Mutations in a minibinder against a bacterial tail protein

A phenylalanine on a strand of the target, a bacterial tail protein, offers its aromatic ring to several side chains of an 85-residue minibinder. All structures and binding outcomes here come from computation, not measurement.

Target sequence: MATLQDDGRIALAMAMAAQPVHLAWGRGLPAWDAVAEPEPSNATALVDEVGRRLATFVGYVQPDAAGEIELPSGSKYAVVAGPTRWLYVRVVFNFEDADGETIRELGITFGAAPVAGLPAGQRYFTPAQIAEPGRLYTLERVPAFTRNGAVRQTFEYVLPF

Starting binder sequence: RTVRTTELNKEIEVVEAVDDTFFKAKHDGATAYINVQGDSASLYVHAKDKSKENDYELIQDGNTYTLYRFDDDGSALPLFELEIQ

Here is the predicted structure of the unmutated complex.
């Protein structure tokens, strides 16, 4: 019987970290405000993507009760230099990103690429500005919130492999 | 590939640098983590004073990334530079 080894999980994390990482957000469906819709396991895209942003930070972390990263679950992690099986993805949406839009869905994609010819340094993309959509890795459906263009918004995830 | 680094300000302290892929630096009560993957670099800043975390940006110009701290008036202080070769 083949058993996945810890070093193999590290190799998976390294392979994923080598690809562009974006966080996409989307409108979902207004009907979800009345009756929450659970995430499927077979989705390939958000229901109604508004845009996506290239991750502000992608790096390796490990569980650490004294770590600087605390997730909403209460789990704590420390950033480390070497590869581990845990990838920390941090995305900071800027003031102008999706201003005035109502967001109900979030998803991390690996391997997406924008169309050619966009301004150098652009990190936020509308669906029309994406040539390769990549693969949807996570999907999260959240209570609706409306984007306030006066503030940045930070999302952070630890992805175990 | 190689990464050349330059400390542009005497108040930044690089406390860890590993294999041209990971850099940990301290400045004014904040810790900056810079991770280099392929031709790109990314930044996470942690501080007990959370308002400081948003003062820092890593700005790309070609193959060079410069860590800046911006103060309340918008003045940019360059702290640390990476050139990915």
């Amino acid at each position: 019987m083949a058993t996945l080894q810890d070093d193999g999980r590290i190799a998976l994390a390294m392979a994923m970290a080598a690809q562009p990482v974006h966080l996409a957000w989307g409108r979902g469906l207004p009907a979800w405000d009345a009756v929450a819709e659970p995430e499927p396991s077979n989705a390939t895209a958000l229901v109604d993507e508004v845009g996506r942003r290239l991750a502000t930070f992608v790096g390796y972390v490990q569980p650490d009760a004294a770590g600087e990263i605390e997730l909403p679950s209460g789990s704590k992690y420390a950033v480390v230099a070497g590869p581990t099986r845990w990838l920390y993805v941090r995305v900071v949406f800027n003031f102008e990103d999706a201003d005035g839009e109502t967001i109900r869905e979030l998803g991390i994609t690996f391997g997406a690429a924008p169309v050619a010819g966009l301004p150098a340094g652009q990190r936020y993309f509308t669906p029309a500005q994406i040539a390769e959509p990549g693969r949807l890795y996570t999907l999260e459906r959240v209570p609706a919130f409306t984007r306030n263009g006066a503030v940045r918004q930070t999302f952070e995830y630890v992805l175990p492999f | 590939r190689t990464v050349r680094t330059t400390e542009l300000n005497k108040e930044i302290e690089v406390v860890e640098a590993v294999d041209d892929t990971f850099f940990k630096a301290k400045h004014d009560g904040a810790t900056a983590y810079i991770n280099v993957q392929g031709d790109s670099a990314s930044l996470y800043v942690h501080a007990k004073d959370k308002s400081k975390e948003n003062d820092y940006e890593l700005i790309q110009d070609g193959n060079t990334y410069t860590l800046y701290r911006f103060d309340d008036d918008g003045s940019a202080l360059p702290l640390f530079e990476l050139e990915i070769q």

That phenylalanine is target F57, and binder Y33, N35, S42 and Y44 gather around it. The binder also hydrogen-bonds to the target backbone on either side, at T56 and V58. Binder V18 and F22 lie against the nonpolar stretch from target V79 to A81, while binder E53 and E57 form salt bridges with target R90 and R152, respectively. Each trial mutates the best design so far, initially the starting binder, and is compared with it.

In trial 1, for the binder carrying F22→M, association with the target is predicted to be strongly disfavored. F22, on the binder's third strand, rests against target V79, V80 and A81, whereas the mutant cannot be placed reliably on the target. Methionine is also hydrophobic, so the loss suggests that this patch needs the shape of a flat, rigid ring.

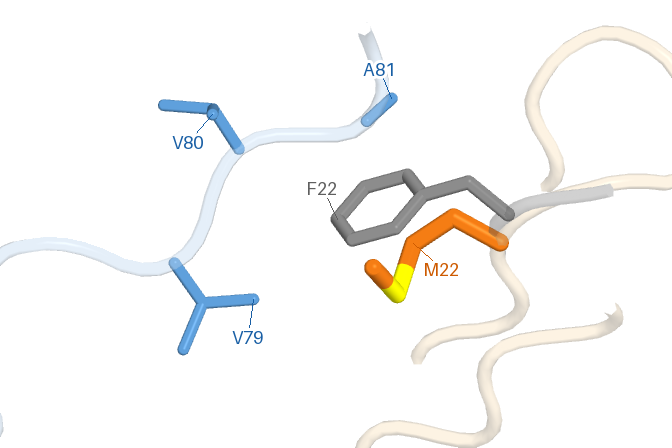
F22→M beside target V79, V80 and A81, with the old side chain gray, the new one orange and target residues blue. Only one of the repeated predictions is pictured each time, with dashes for its possible hydrogen bonds; the discussion ignores those that don't recur across predictions.

In trial 2, swapping in L43→K is expected to leave a weaker binder. L43, on the fifth strand, shares a backbone hydrogen bond with target T56, but lysine only grazes T56 and F57. The bond from binder S42 to target V58 and the contact of binder Q37 with target A17 also disappear. Lysine has the same backbone groups as leucine, so its charged side chain probably acts indirectly, by unsettling the strand.

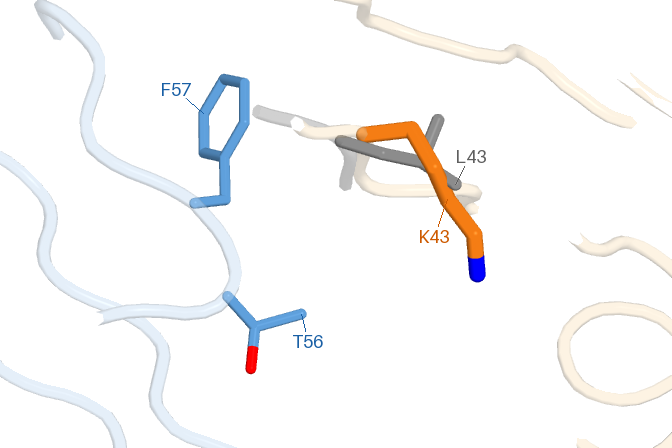
L43→K beside target T56 and F57.

In trial 3, with S42→Q/L43→G, predicted binding goes down. Glutamine keeps serine's contacts with target F57 and the V58 backbone, and also reaches T56 and the A55 backbone. Glycine, however, loses the backbone bond to T56, and binder Q37 again leaves target A17. The resemblance to trial 2 points toward position 43, where glycine would make the strand more flexible, although neither mutation is tested alone.

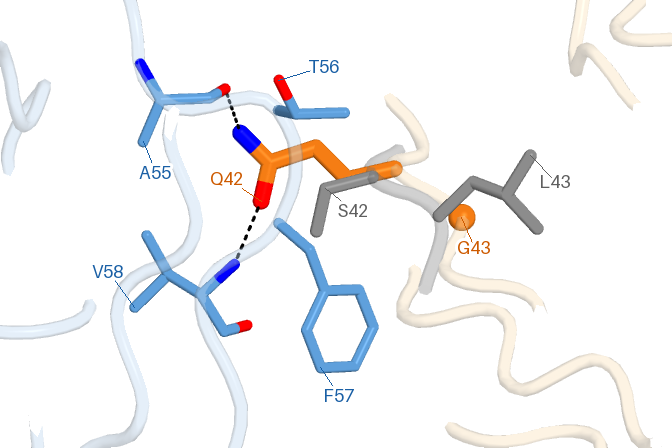
S42→Q/L43→G beside target A55, T56, F57 and V58.

In trial 4, F22→H/H46→R makes the modelled association far less favorable. Histidine puts a smaller, polar ring where F22 meets target V79 to A81, and arginine replaces the fifth-strand histidine lying against target E68. Arginine could in principle pair with that glutamate, but no dependable complex emerges. Given trial 1, losing F22 may be explanation enough.

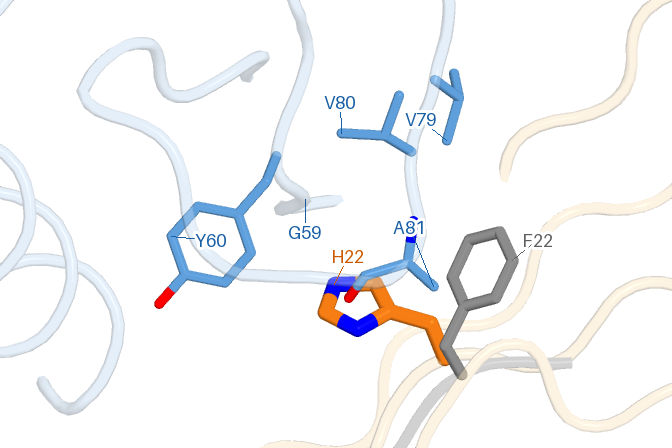
F22→H, with the variant laid onto the earlier design's pose, beside target G59, Y60, V79, V80 and A81.

In trial 5, introducing N54→S is predicted to leave an about equally good binder. Both side chains, on the binder's helix, only brush target R152, so this exchange of small polar residues has little to disturb. It is not carried forward.

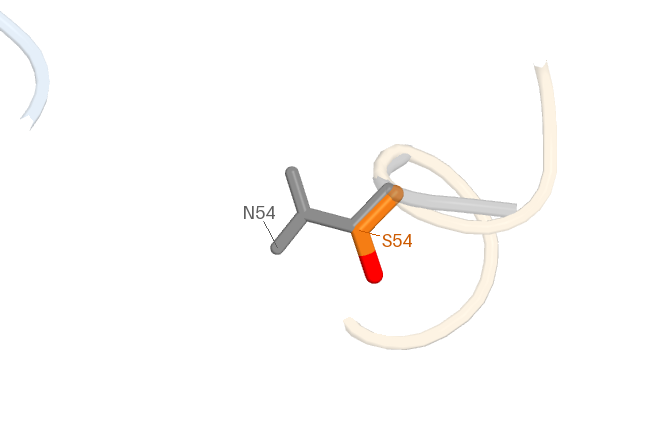
N54→S, with no target residue close enough to be drawn.

In trial 6, with F22→E/S42→Y/L43→I, computed binding falls sharply, and the binder's position becomes uncertain. Glutamate brings a charge to the nonpolar patch at target V79 to A81, and tyrosine adds bulk where serine fits against target F57 and bonds to V58. Either could be costly, which obscures any effect of the milder isoleucine mutation opposite target T56.

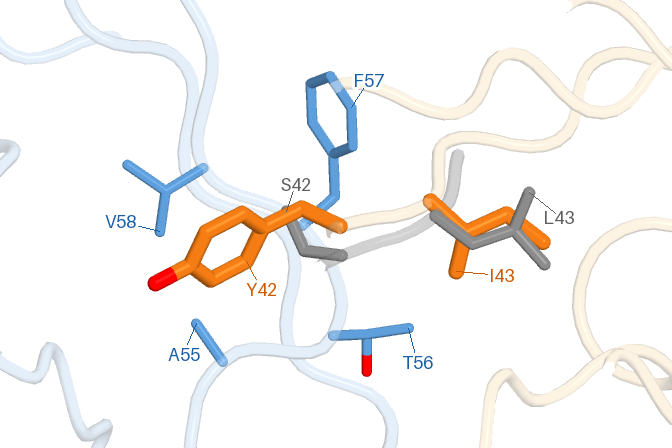
S42→Y/L43→I beside target A55, T56, F57 and V58.

In trial 7, for the binder carrying N35→A/Q60→D, association is predicted to be favored, and this becomes the best design so far. Alanine, on the fourth strand, keeps the contact with target F57 but gives up asparagine's hydrogen bond to the V58 backbone. Binder position 60, on the sixth strand, has no lasting target contact before or after. A methyl group may suit the aromatic ring better than a polar amide does, but this trial cannot separate the two mutations.

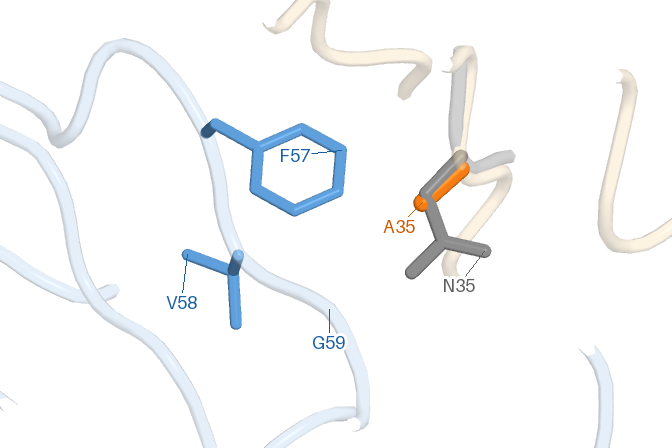
N35→A beside target F57, V58 and G59.

In trial 8, swapping in F22→Y/Y33→R is expected to leave a much weaker binder, and no clear binding arrangement is found. Y33, on the fourth strand, lies against target F57, E68 and V79 and hydrogen-bonds to E68. Arginine complements the glutamate's charge but lacks a ring for the nonpolar neighbors. Tyrosine at 22 keeps a ring but adds a hydroxyl near target V79 to A81. Either mutation may be responsible.

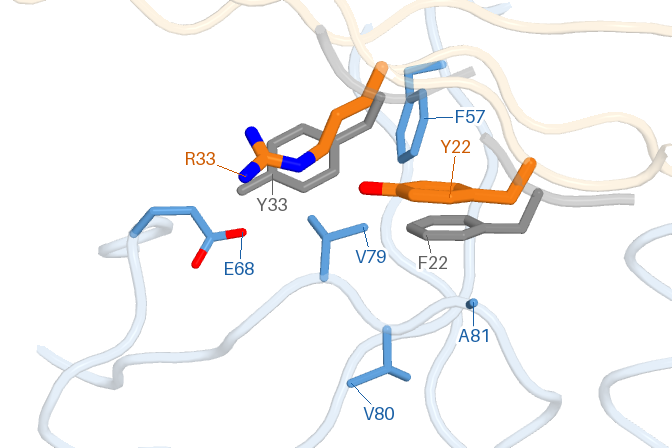
F22→Y/Y33→R beside target F57, E68, V79, V80 and A81.

In trial 9, with F22→L/F23→I/H46→Y, predicted binding drops steeply, leaving no trustworthy complex to inspect. Leucine removes the ring facing target V79 to A81, and tyrosine enlarges the one next to target E68. Binder F23 makes no sustained target contact, though it may support the fold. The result fits the earlier replacements of F22 without isolating that position.

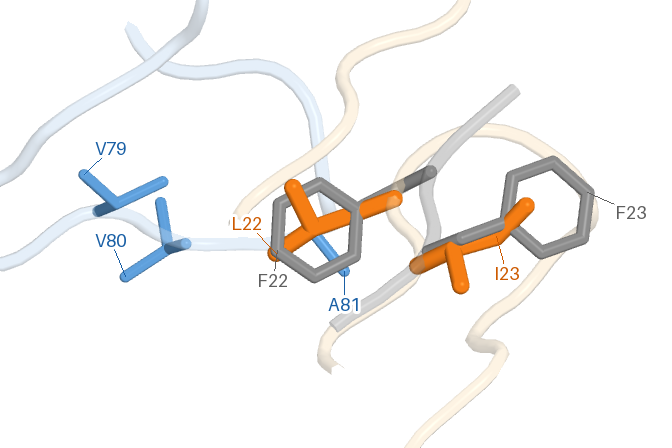
F22→L/F23→I beside target V79, V80 and A81.

In trial 10, S42→L/H46→N/N54→K leaves association strongly disfavored in the prediction, with the binder's placement unresolved. Leucine cannot supply serine's side-chain hydrogen bond to target V58, and asparagine removes the histidine ring from target E68. Lysine puts a positive charge near target R152. F22 is intact here, so the damage arises among these mutations, in unknown shares.

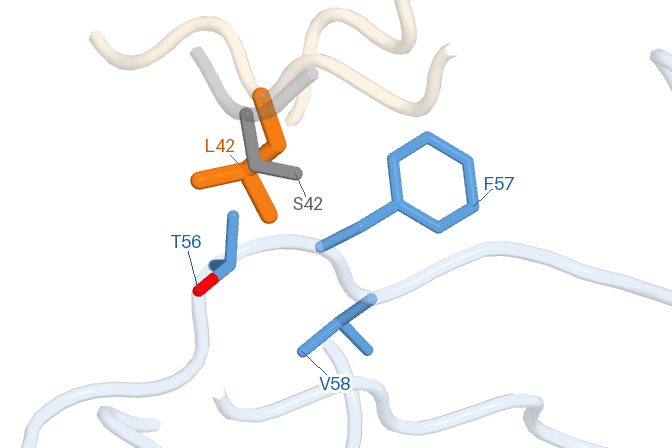
S42→L beside target T56, F57 and V58.

In trial 11, introducing Q37→N is predicted to give a stronger binder, which becomes the best design so far. This fourth-strand residue still touches target A17, and it now hydrogen-bonds to the V58 backbone. Shortening the side chain by a methylene group apparently positions the amide to serve the same target residue that binder N35 bonded to before trial 7.

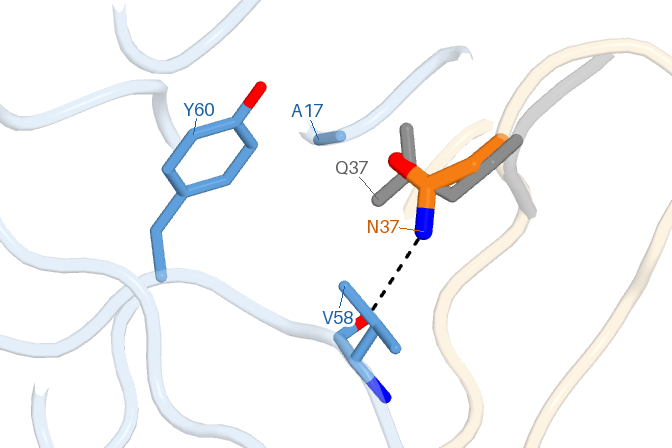
Q37→N beside target A17, V58 and Y60.

In trial 12, with V18→E, modelled binding goes down. Both valine and glutamate, on the second strand, touch target A81, so the contact survives while its chemistry changes. Alanine offers a carboxylate no partner, and the cost of partly shielding that charge from water may account for the loss.

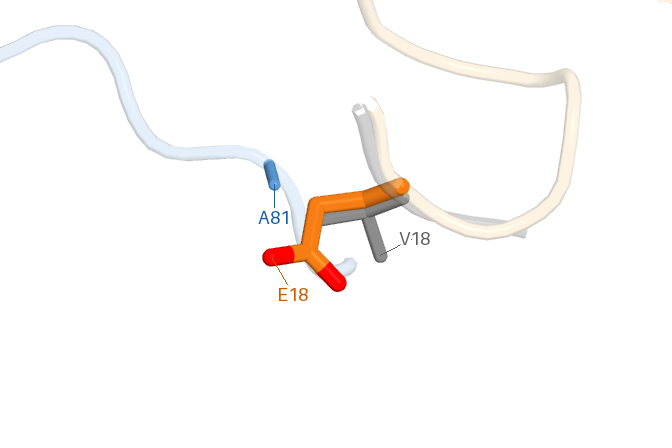
V18→E beside target A81.

In trial 13, for the binder carrying V14→S/K26→E/N37→Q, association is predicted to be heavily disfavored, and the complex is poorly defined. Restoring glutamine undoes the mutation that gained a bond to target V58, but earlier designs held their position with Q37. Binder V14 and K26, on the second and third strands, make no persistent target contact. The contacts therefore do not explain so large a loss, which may involve the binder's own fold.

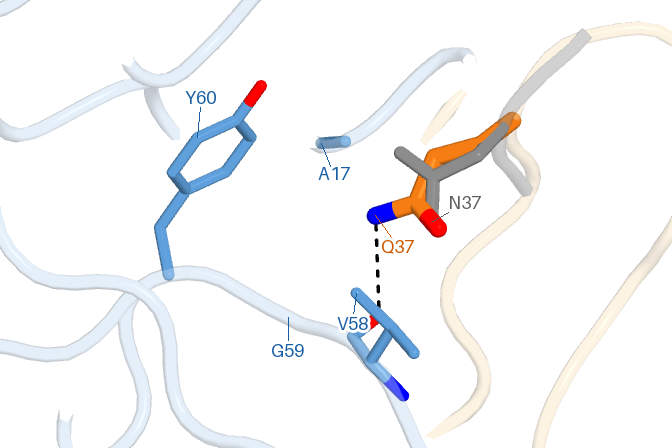
N37→Q beside target A17, V58, G59 and Y60.

In trial 14, swapping in Y44→F is expected to leave a binder about as good as the best design so far. Either ring, on the fifth strand, nestles among target F57, I69, V79, Y88 and R90. The hydroxyl thus appears dispensable in these largely hydrophobic surroundings. With no clear gain, tyrosine stays.

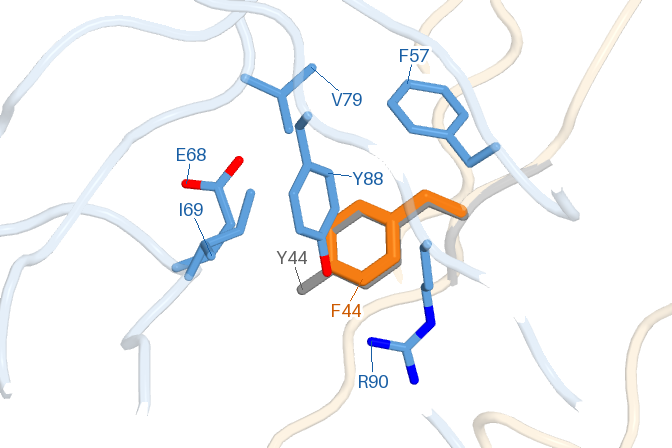
Y44→F beside target F57, E68, I69, V79, Y88 and R90.

In trial 15, with Y33→W/A35→K/A41→L, computed binding goes far down, and the binder finds no settled position. Tryptophan is bulkier than Y33 and lacks the hydroxyl suited to target E68, while lysine puts a long, charged chain where alanine meets target F57. Binder A41, on the fifth strand, has no regular target contact. Crowding around F57 is a plausible but unproven cause.

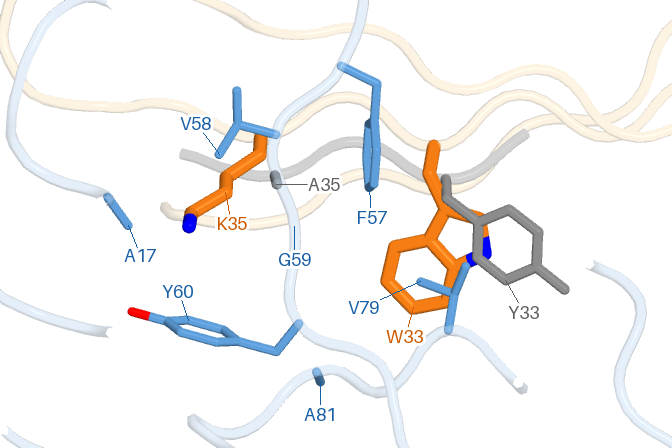
Y33→W/A35→K beside target A17, F57, V58, G59, Y60, V79 and A81.

In trial 16, A35→N/Y44→F makes the predicted association less favorable. F44 keeps the tyrosine's contacts, and N35 touches target F57 and regains its bond to the V58 backbone. However, binder N37 loses contact with target A17, and the salt bridge from binder E53 to target R90 breaks. Because Y44→F alone is about neutral, asparagine at 35 is the likelier cause. An added hydrogen bond may not repay the contacts it displaces.

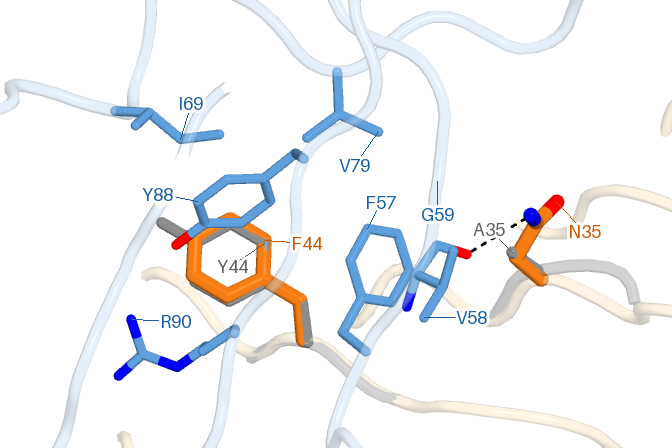
A35→N/Y44→F beside target F57, V58, G59, I69, V79, Y88 and R90.

In trial 17, introducing E7→V/S40→R/L43→I is predicted to yield a stronger binder, and all three mutations are kept. Arginine, on the fifth strand, reaches target P20, where serine had no steady contact. Isoleucine preserves the backbone bond to target T56 and, unlike lysine or glycine, is hydrophobic and well suited to strands. Position 7, on the first strand, has no stable target contact with either residue. The new contact and firmer strands may both contribute, but no mutation is isolated.

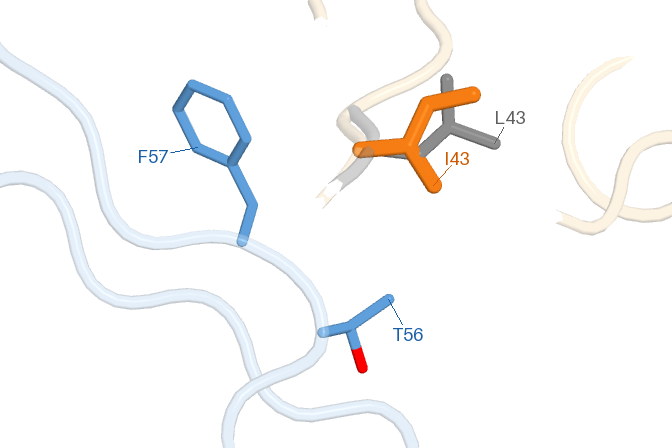
L43→I beside target T56 and F57.

The best design overall carries E7→V/N35→A/Q37→N/S40→R/L43→I/Q60→D. It is predicted to bind far better than the starting design, with a confidently modelled interface.

Final binder sequence: RTVRTTVLNKEIEVVEAVDDTFFKAKHDGATAYIAVNGDRASIYVHAKDKSKENDYELIDDGNTYTLYRFDDDGSALPLFELEIQ

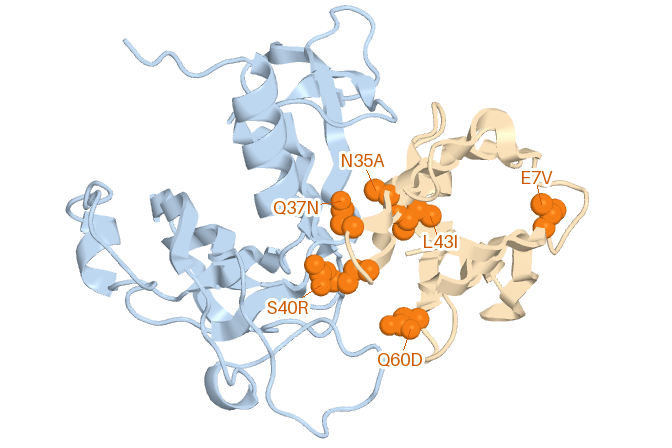
The whole final complex, with the target pale blue, the binder pale orange and side chains that differ from the start as orange spheres.

The predictions favor a binder that covers the target's nonpolar surface with aromatic rings while bonding to the backbone around F57. Against target V79 to A81, they favor phenylalanine at binder position 22 and valine over glutamate at 18. Every variant lacking F22 fares far worse, although only methionine is tested alone. Position 44 accepts tyrosine or phenylalanine among target F57, I69, V79, Y88 and R90. Y33 and H46 against target E68, and E53 paired with target R90, persist in the best design, but their individual worth is untested.

Along the target strand, the predictions favor compact side chains: alanine at binder position 35 against F57, and asparagine at 37 and serine at 42 bonding to the V58 backbone. Leucine or isoleucine at 43 maintains the backbone pairing with target T56, and arginine at 40 may help by reaching target P20. They argue against replacing F22, putting charge against target A81, or placing lysine or glycine at 43, and, less certainly, against larger side chains at 33, 35 and 42.